Target, a protein tyrosine phosphatase: MSLDRIDIEGTFNFRDIGGSPPSAGDTTVGYGKVFRSDGIAQLTDRSRADIRALGIRTVVDLRDVGERSKLPDALDGLDVEHIELPIFDDHFFPAKQLSREEMKKAAEATGVDLSDRSLSKIYDLMINHFGSRLAKAVDVAAQSCEGGVVFHCSAGKDRTGVVAAFIQTLLGVGRHEILEEYAITSQHLSEGFLENIVRNFADAGISGNLAETATAAPPELMAKILDSIEGKHGENGVEADLLEHGMDPESPEKLRRQLLAPVNREESVQG

Starting nanobody, numbered sequentially along the chain rather than by an antibody scheme: EVQLVESGGGVVQPGGSLRLSCVASRIIFRRRFLAWYRQTPGNQRDWLATIMPDGNQIYADSVKGRFTVSRDNAKNTVYLQMNSLRPEDTALYYCRDLNRKYWGQGTLVTVSS

The two are predicted to dock like this:
């Protein structure tokens, strides 16, 4: 499993999800198929060329319209399909800070409690209220991974991390390896991501307290989410949950066919 | 501190072959995405080929079928086998570690009649 980021200039969390440890079937997740990243609004000519060098043909933007409008993906001159697939609705999180009573009213109108903004609550919202968007993201991965696909949100942590964990689960990657792949994001984001956000978006009012939460990818949070899904559906519950939320029944087989490869133990000098 | 050292460049006639090598030091080579690029004077570096940690390979259309990238993890070396060389292949050839911002210094290939 590759835990190293790929140095795409203008990103902090770009990596391939391939290279899982061998499973019981002596297979691994192939490289060059599914990538993940933080936001790509700061790509340069060099970094766009490097994306071509990775064989990526499809970019999936998991952000809402507001995020895309403020920081559009810098894909000019790159021959890729750009798919906009927001996990959250635009109106789901208010644009301004609301009072406690305003949040209570919004919660009553939508059926969702918006007063708790902890990471745990955000993840609960994703899997319980936006499962169909997660299922669509998995379907797009199945449709696009032959040509190389990258999924991203703003930090490449939460929305991207859940989609990656679901794909890895469908591919038979072990729980420990999924959690390790998820958690490495904290290390990658510690290498200047928040400085870049503060420097370039000082008017956004980002505080140091929010900085730690913005980069945290605690493995126990992902474990709790996967356990919650398995509690509803039993072992293999991620596939059952995705099917219940409208995933194409052919997507798991398509992903396995495209991404699973025999374990490669040797490499010839002659190619 | 990290070094990528290309070698194997030289002068060859059209239709000839060369094998370039790039030896890496002070990196975890088996985990790296390694790529070859080339550059002519006054132009940007053009991507040619990438080899993944598992040996999966991708090529630019301009060299597909003529160039082959390979790696030897035990020797920390990535190779570019160049066949059916043409005058337009004359360039300075670079290897790159895509996981970091490391480039080699380049090796010159000249294809002349």

The site combined the target's acidic N-terminal loop (Asp4 to Asp7), a patch around Tyr31 and Gly32, and a helix carrying Arg46, Asp50, Ala53 and Leu54. The binder initially met these with CDR1, CDR2, CDR3 and a little framework. All structures here were computed, so every effect on binding is a prediction. Each trial edited the best binder so far, called the reference.

The first trial changed aspartate 54 to tyrosine and isoleucine 58 to proline, both in CDR2, and the predicted verdict on binding was strongly unfavorable. Asp54 had hydrogen-bonded to the backbone of target Tyr31. Tyr54 made a backbone-to-backbone bond there and also reached the target's Thr28 and Asn264, while Pro58 lay against target Gly55 instead of Leu54. The added contacts don't explain the loss, though proline may have strained the backbone.

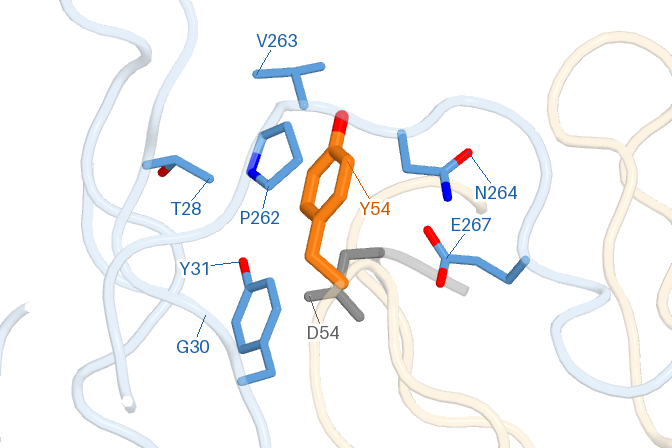
Aspartate 54 to tyrosine near target Thr28, Tyr31 and Asn264, with the old side chain gray, the new one orange and target residues blue. Throughout, dashed lines are the polar contacts of just the one model drawn; only those that persist from model to model count as bonds in the text.

The variant with phenylalanine 33 to valine in CDR1 and threonine 50 to tyrosine in CDR2 was modelled as a far worse binder than the reference. It could not be placed reliably on the target. Phe33 had nestled among the target's Ile6, Asp16, Tyr31 and Leu54, and Thr50 had hydrogen-bonded to the backbone of target Ala53. Valine probably left a gap, and tyrosine may have been too long for threonine's job.

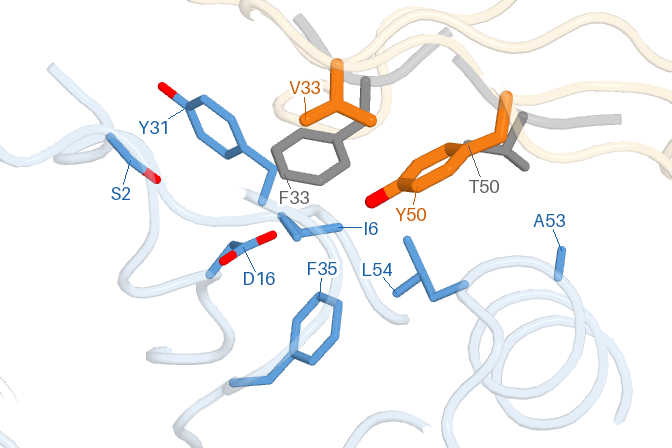
Phenylalanine 33 to valine and threonine 50 to tyrosine, with target Ile6, Tyr31, Ala53 and Leu54.

Against the reference, arginine 96 to asparagine with asparagine 99 to lysine, both in CDR3, lost heavily on predicted binding. No dependable pose emerged. Arg96 had formed a salt bridge with target Asp50, despite the like charge of target Arg46 nearby, and neutral asparagine could not replace that. Asn99 had hydrogen-bonded to the target backbone at Arg5 and Asp7, a fit that long, charged lysine may have upset.

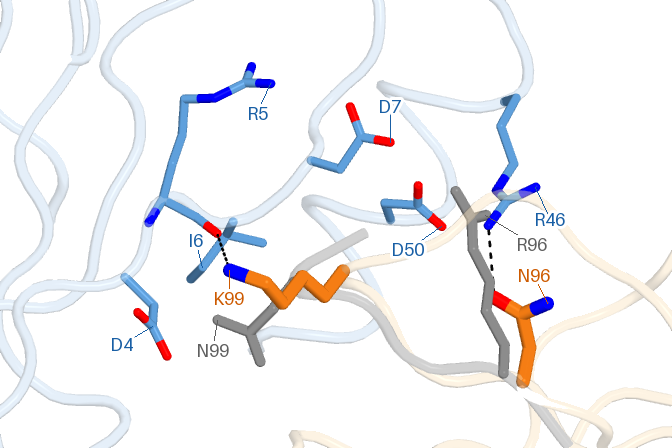
Arginine 96 to asparagine and asparagine 99 to lysine, with target Arg5, Asp7, Arg46 and Asp50.

Isoleucine 58 to valine plus asparagine 99 to aspartate appeared very unfavorable to computed binding. The binder's position became uncertain. Valine shortened the side chain that had touched target Leu54. Aspartate kept asparagine's shape, but gave up its side-chain hydrogen-bond donor and brought negative charge near the target's Asp4 and Asp7, either of which could have hurt.

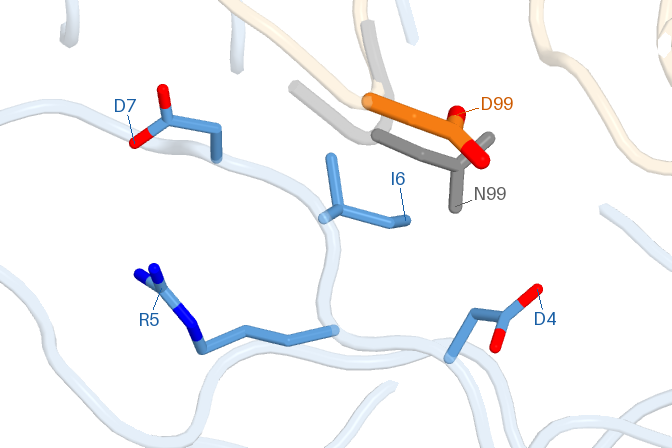
Asparagine 99 to aspartate beside target Asp4, Arg5 and Asp7.

Following threonine 50 to isoleucine and CDR3's leucine 98 to asparagine, the binder was expected to hold the target much less tightly. The modelling settled on no clear arrangement. Isoleucine lacked the hydroxyl that had presumably bonded to target Ala53. Leu98 had paired backbones with target Asp7, which asparagine could also do in principle, but a polar side chain may have sat poorly near the target's Ile6 and Leu54.

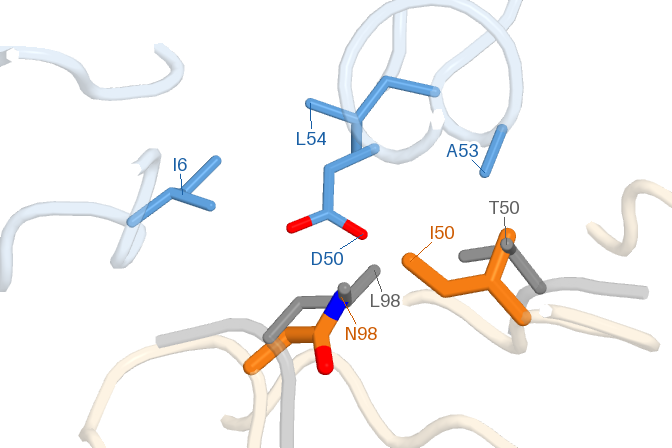
Threonine 50 to isoleucine and leucine 98 to asparagine, with target Ile6, Ala53 and Leu54.

Asparagine 56 to glutamine in CDR2 with lysine 101 to asparagine in CDR3 improved predicted binding, and this became the reference. Asn56 had only grazed target Tyr31, whereas the longer Gln56 hydrogen-bonded to its backbone. Asn101 still rested against target Asp7 but lacked Lys101's backbone hydrogen bond to it, and the binder's framework Tyr37 lost its bond to target Asp50. The extra reach may have helped, but these mixed changes don't establish the cause.

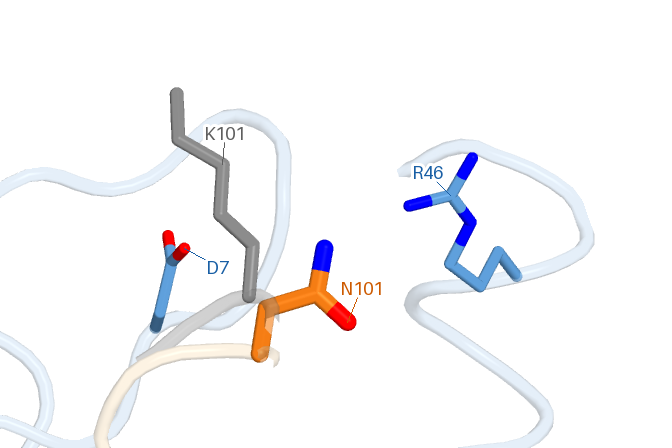
Lysine 101 to asparagine near target Asp7 and Arg46.

For CDR1's arginine 31 to lysine with leucine 98 to threonine, the computed verdict was a large loss of binding. No trustworthy complex resulted. Arg31 had formed a salt bridge with target Asp4 at the start, but by now only brushed it and Ser2. Since lysine kept the charge, the polar, branched threonine was the likelier problem, although the trial could not separate them.

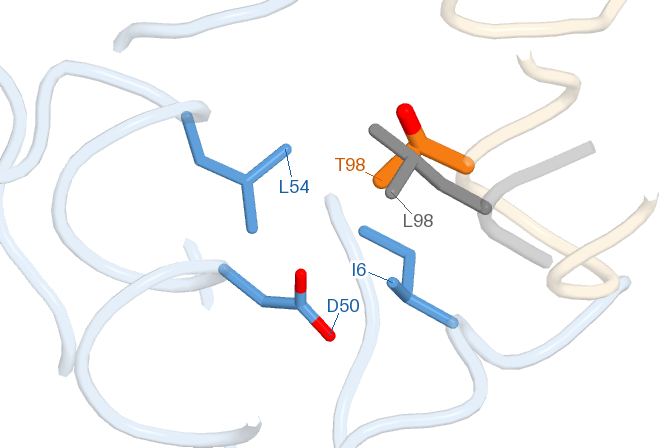
Leucine 98 to threonine near target Ile6, Asp50 and Leu54.

With methionine 52 to tyrosine and proline 53 to lysine, both in CDR2, the nanobody was predicted to be a much poorer binder than the reference. Its placement was unresolved. Met52 had lain across the target's Tyr31 and Gly32, with Pro53 also against Tyr31. A stiff ring may not have fitted where flexible methionine did, and losing proline could have loosened the loop.

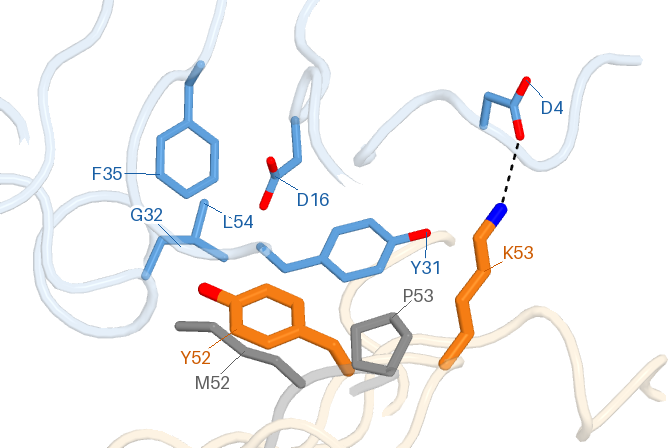
Methionine 52 to tyrosine and proline 53 to lysine around target Tyr31 and Gly32.

Compared with the reference, glycine 55 to serine in CDR2 with arginine 100 to glycine in CDR3 won on modelled binding, and both were carried forward. Gly55 had skimmed target Val269, and Ser55 made no lasting contact. Arg100 had been marginally in touch with the target's Asp4 and Asp7, and Gly100 with Asp7 alone. The contacts don't account for the gain, which might have come from loop shape.

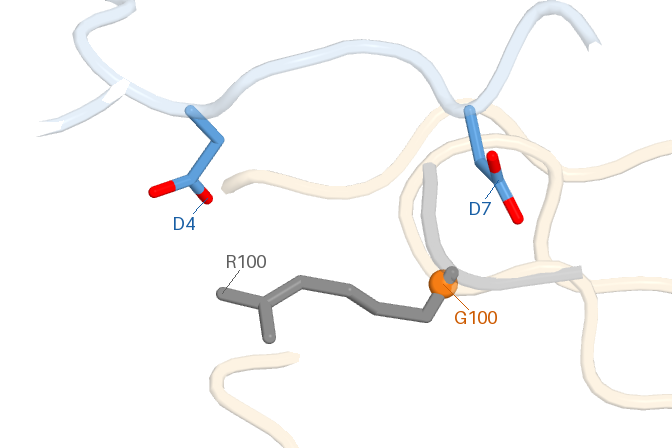
Arginine 100 to glycine near target Asp4 and Asp7.

Proline 53 to tyrosine together with asparagine 101 to histidine looked severely unfavorable to predicted binding. The binder found no convincing position. Larger aromatic groups had replaced compact residues lying against the target's Tyr31 and Asp7, so crowding was plausible. Both replacements of Pro53 had now fared badly, suggesting that its rigidity mattered, though neither was tested alone.

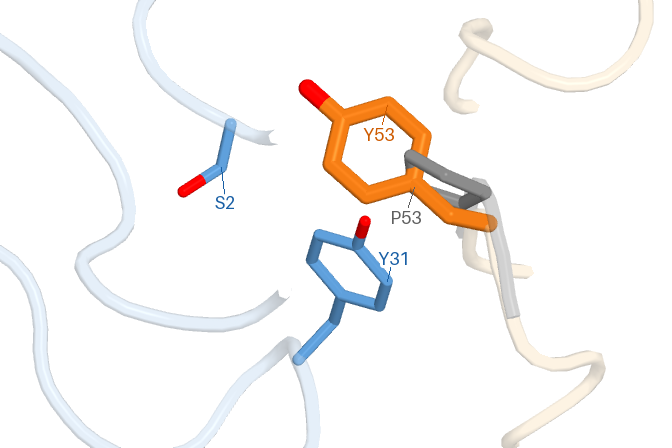
Proline 53 to tyrosine near target Ser2 and Tyr31.

After glutamine 57 to threonine and isoleucine 58 to valine in CDR2, the binder was expected to bind more tightly, making it the new reference. Neither residue at 57 engaged the target consistently. Val58 touched target Gly55 rather than Leu54, and binder Gln56 lost its bond to target Tyr31, so the contacts offered no obvious reason. Valine's acceptability here pointed to Asp99 as the trouble in the fourth trial, albeit on a different background.

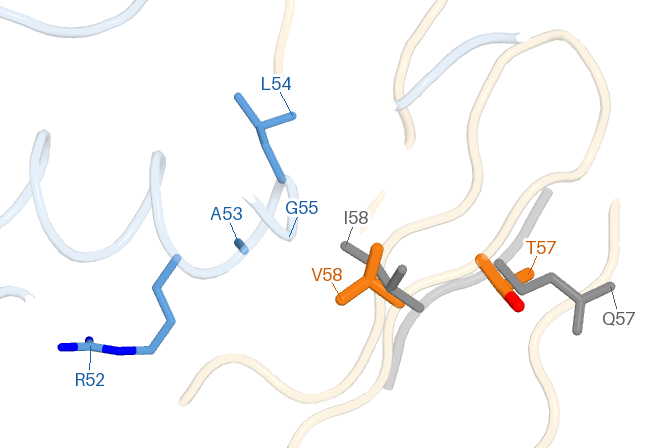
Glutamine 57 to threonine and isoleucine 58 to valine, with target Ala53, Leu54 and Gly55.

Arginine 31 to phenylalanine with arginine 96 to glycine greatly weakened computed binding. Phe31 traded faint contact with the target's Ser2 and Asp4 for packing against its Leu3, while Gly96 abandoned the salt bridge to target Asp50. Binder Asn73 and Asn101 gained hydrogen bonds to target Glu267 and Arg46, respectively. These apparently did not compensate, and the missing salt bridge was a suspect shared with the third trial.

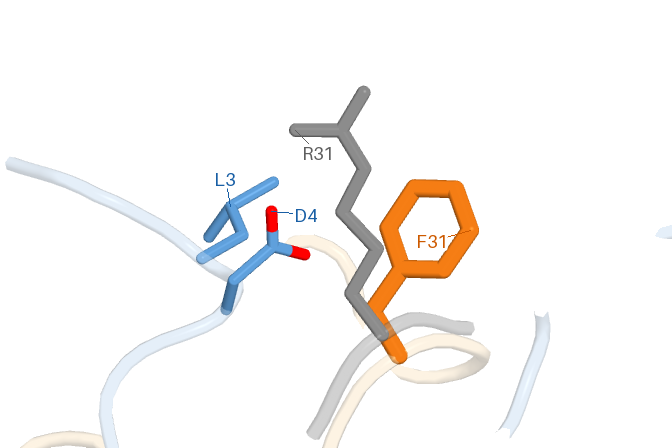
Arginine 31 to phenylalanine beside target Leu3 and Asp4.

Looking at phenylalanine 33 to leucine with methionine 52 to aspartate, the predicted verdict was sharply unfavorable. No reliable binding mode was found. Leucine, like valine earlier, probably could not fill the ring's space between the target's Ile6, Tyr31 and Leu54. Aspartate put a charge where methionine had offered target Tyr31 and Gly32 a nonpolar surface.

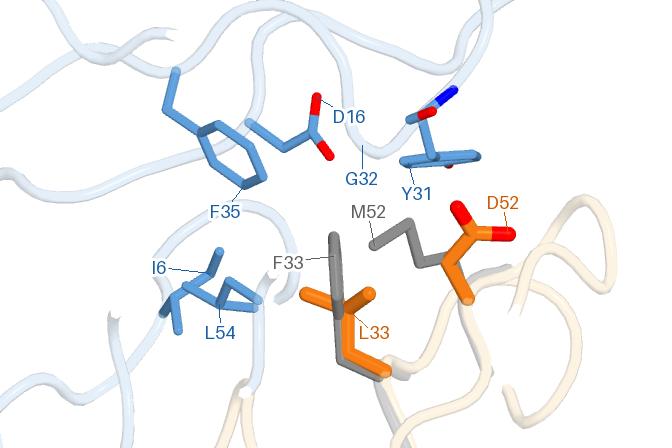
Phenylalanine 33 to leucine and methionine 52 to aspartate, with target Ile6, Tyr31, Gly32 and Leu54.

The leucine 98 to methionine, asparagine 99 to tryptophan variant was a far weaker modelled binder than the reference. Met98 leaned on the target's Asp50 and Leu54 but lost the backbone pairing with Asp7. Trp99 kept its own pairing with target Asp7 but lost the bond to Arg5. Binder Asn101 also left target Asp7, while Met52 gained target Leu54. Extra packing seemed a poor exchange for the hold on the N-terminal loop.

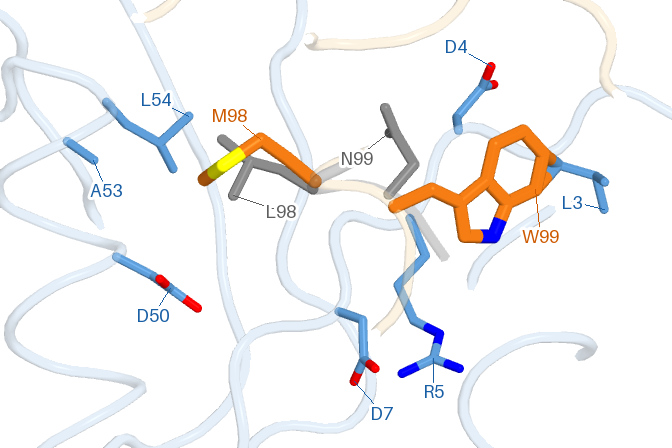
Leucine 98 to methionine and asparagine 99 to tryptophan, with target Arg5, Asp7, Asp50 and Leu54.

Against the reference, leucine 98 to glycine with glycine 100 to aspartate lost by a wide margin in predicted binding. Gly98 no longer paired with target Asp7 and only skirted it and Ile6, although binder Met52 again picked up target Leu54. Asp100 stayed at the fringe of target Asp7, where its charge may have been unwelcome. With polar, longer and smaller replacements all in losing pairs, leucine's shape probably helped position the CDR3 backbone.

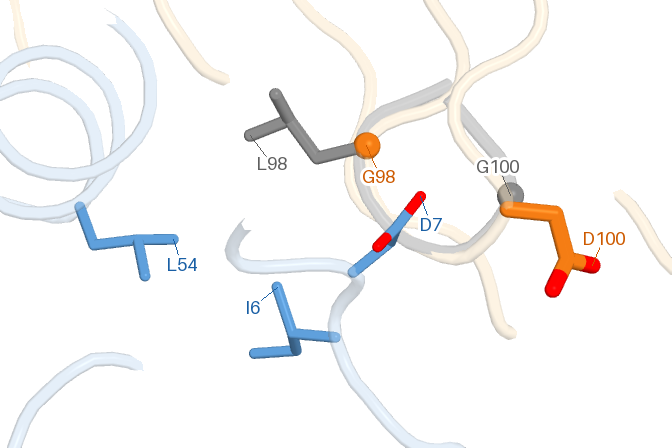
Leucine 98 to glycine and glycine 100 to aspartate, with target Ile6, Asp7 and Leu54.

The best design came from the eleventh trial and carried Ser55, Gln56, Thr57, Val58, Gly100 and Asn101. It had a confidently modelled interface and was predicted to bind far better than the start.

Final sequence: EVQLVESGGGVVQPGGSLRLSCVASRIIFRRRFLAWYRQTPGNQRDWLATIMPDSQTVYADSVKGRFTVSRDNAKNTVYLQMNSLRPEDTALYYCRDLNGNYWGQGTLVTVSS

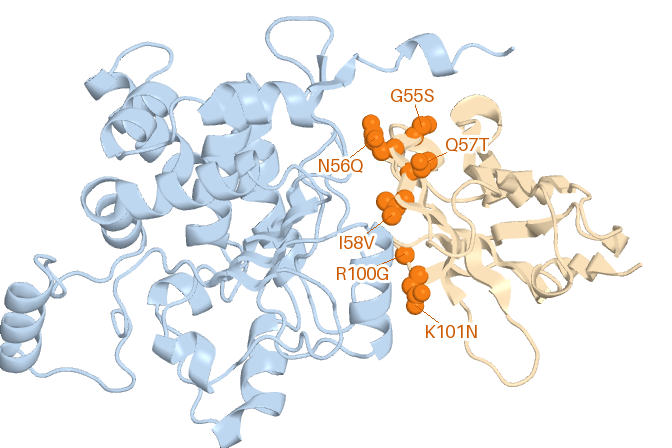
The final complex, with the target pale blue, the binder pale orange and side chains that differ from the start as orange spheres.

The predictions favored keeping the central contacts, although paired edits leave each residue's role an inference. On the binder, that meant an aromatic Phe33 among the target's Ile6, Tyr31 and Leu54, flexible nonpolar Met52 and rigid Pro53 against target Tyr31, and small hydrogen-bonding Thr50 and Asp54 facing the target backbone at Ala53 and Tyr31. Positively charged Arg32 and Arg96 matched the target's Asp4 and Asp50, and framework Trp47 covered its Ala53. Hydrophobic Leu98 and neutral, polar Asn99 held the backbone of the target's N-terminal loop.

The predicted gains came at the edges, at binder positions 55 to 58, 100 and 101, with uncharged and mostly compact residues. The predictions argued against shrinking Phe33, crowding 50, 52 or 53, removing Arg96's charge, adding acids near target Asp7, or trading the CDR3 backbone bonds for more packing.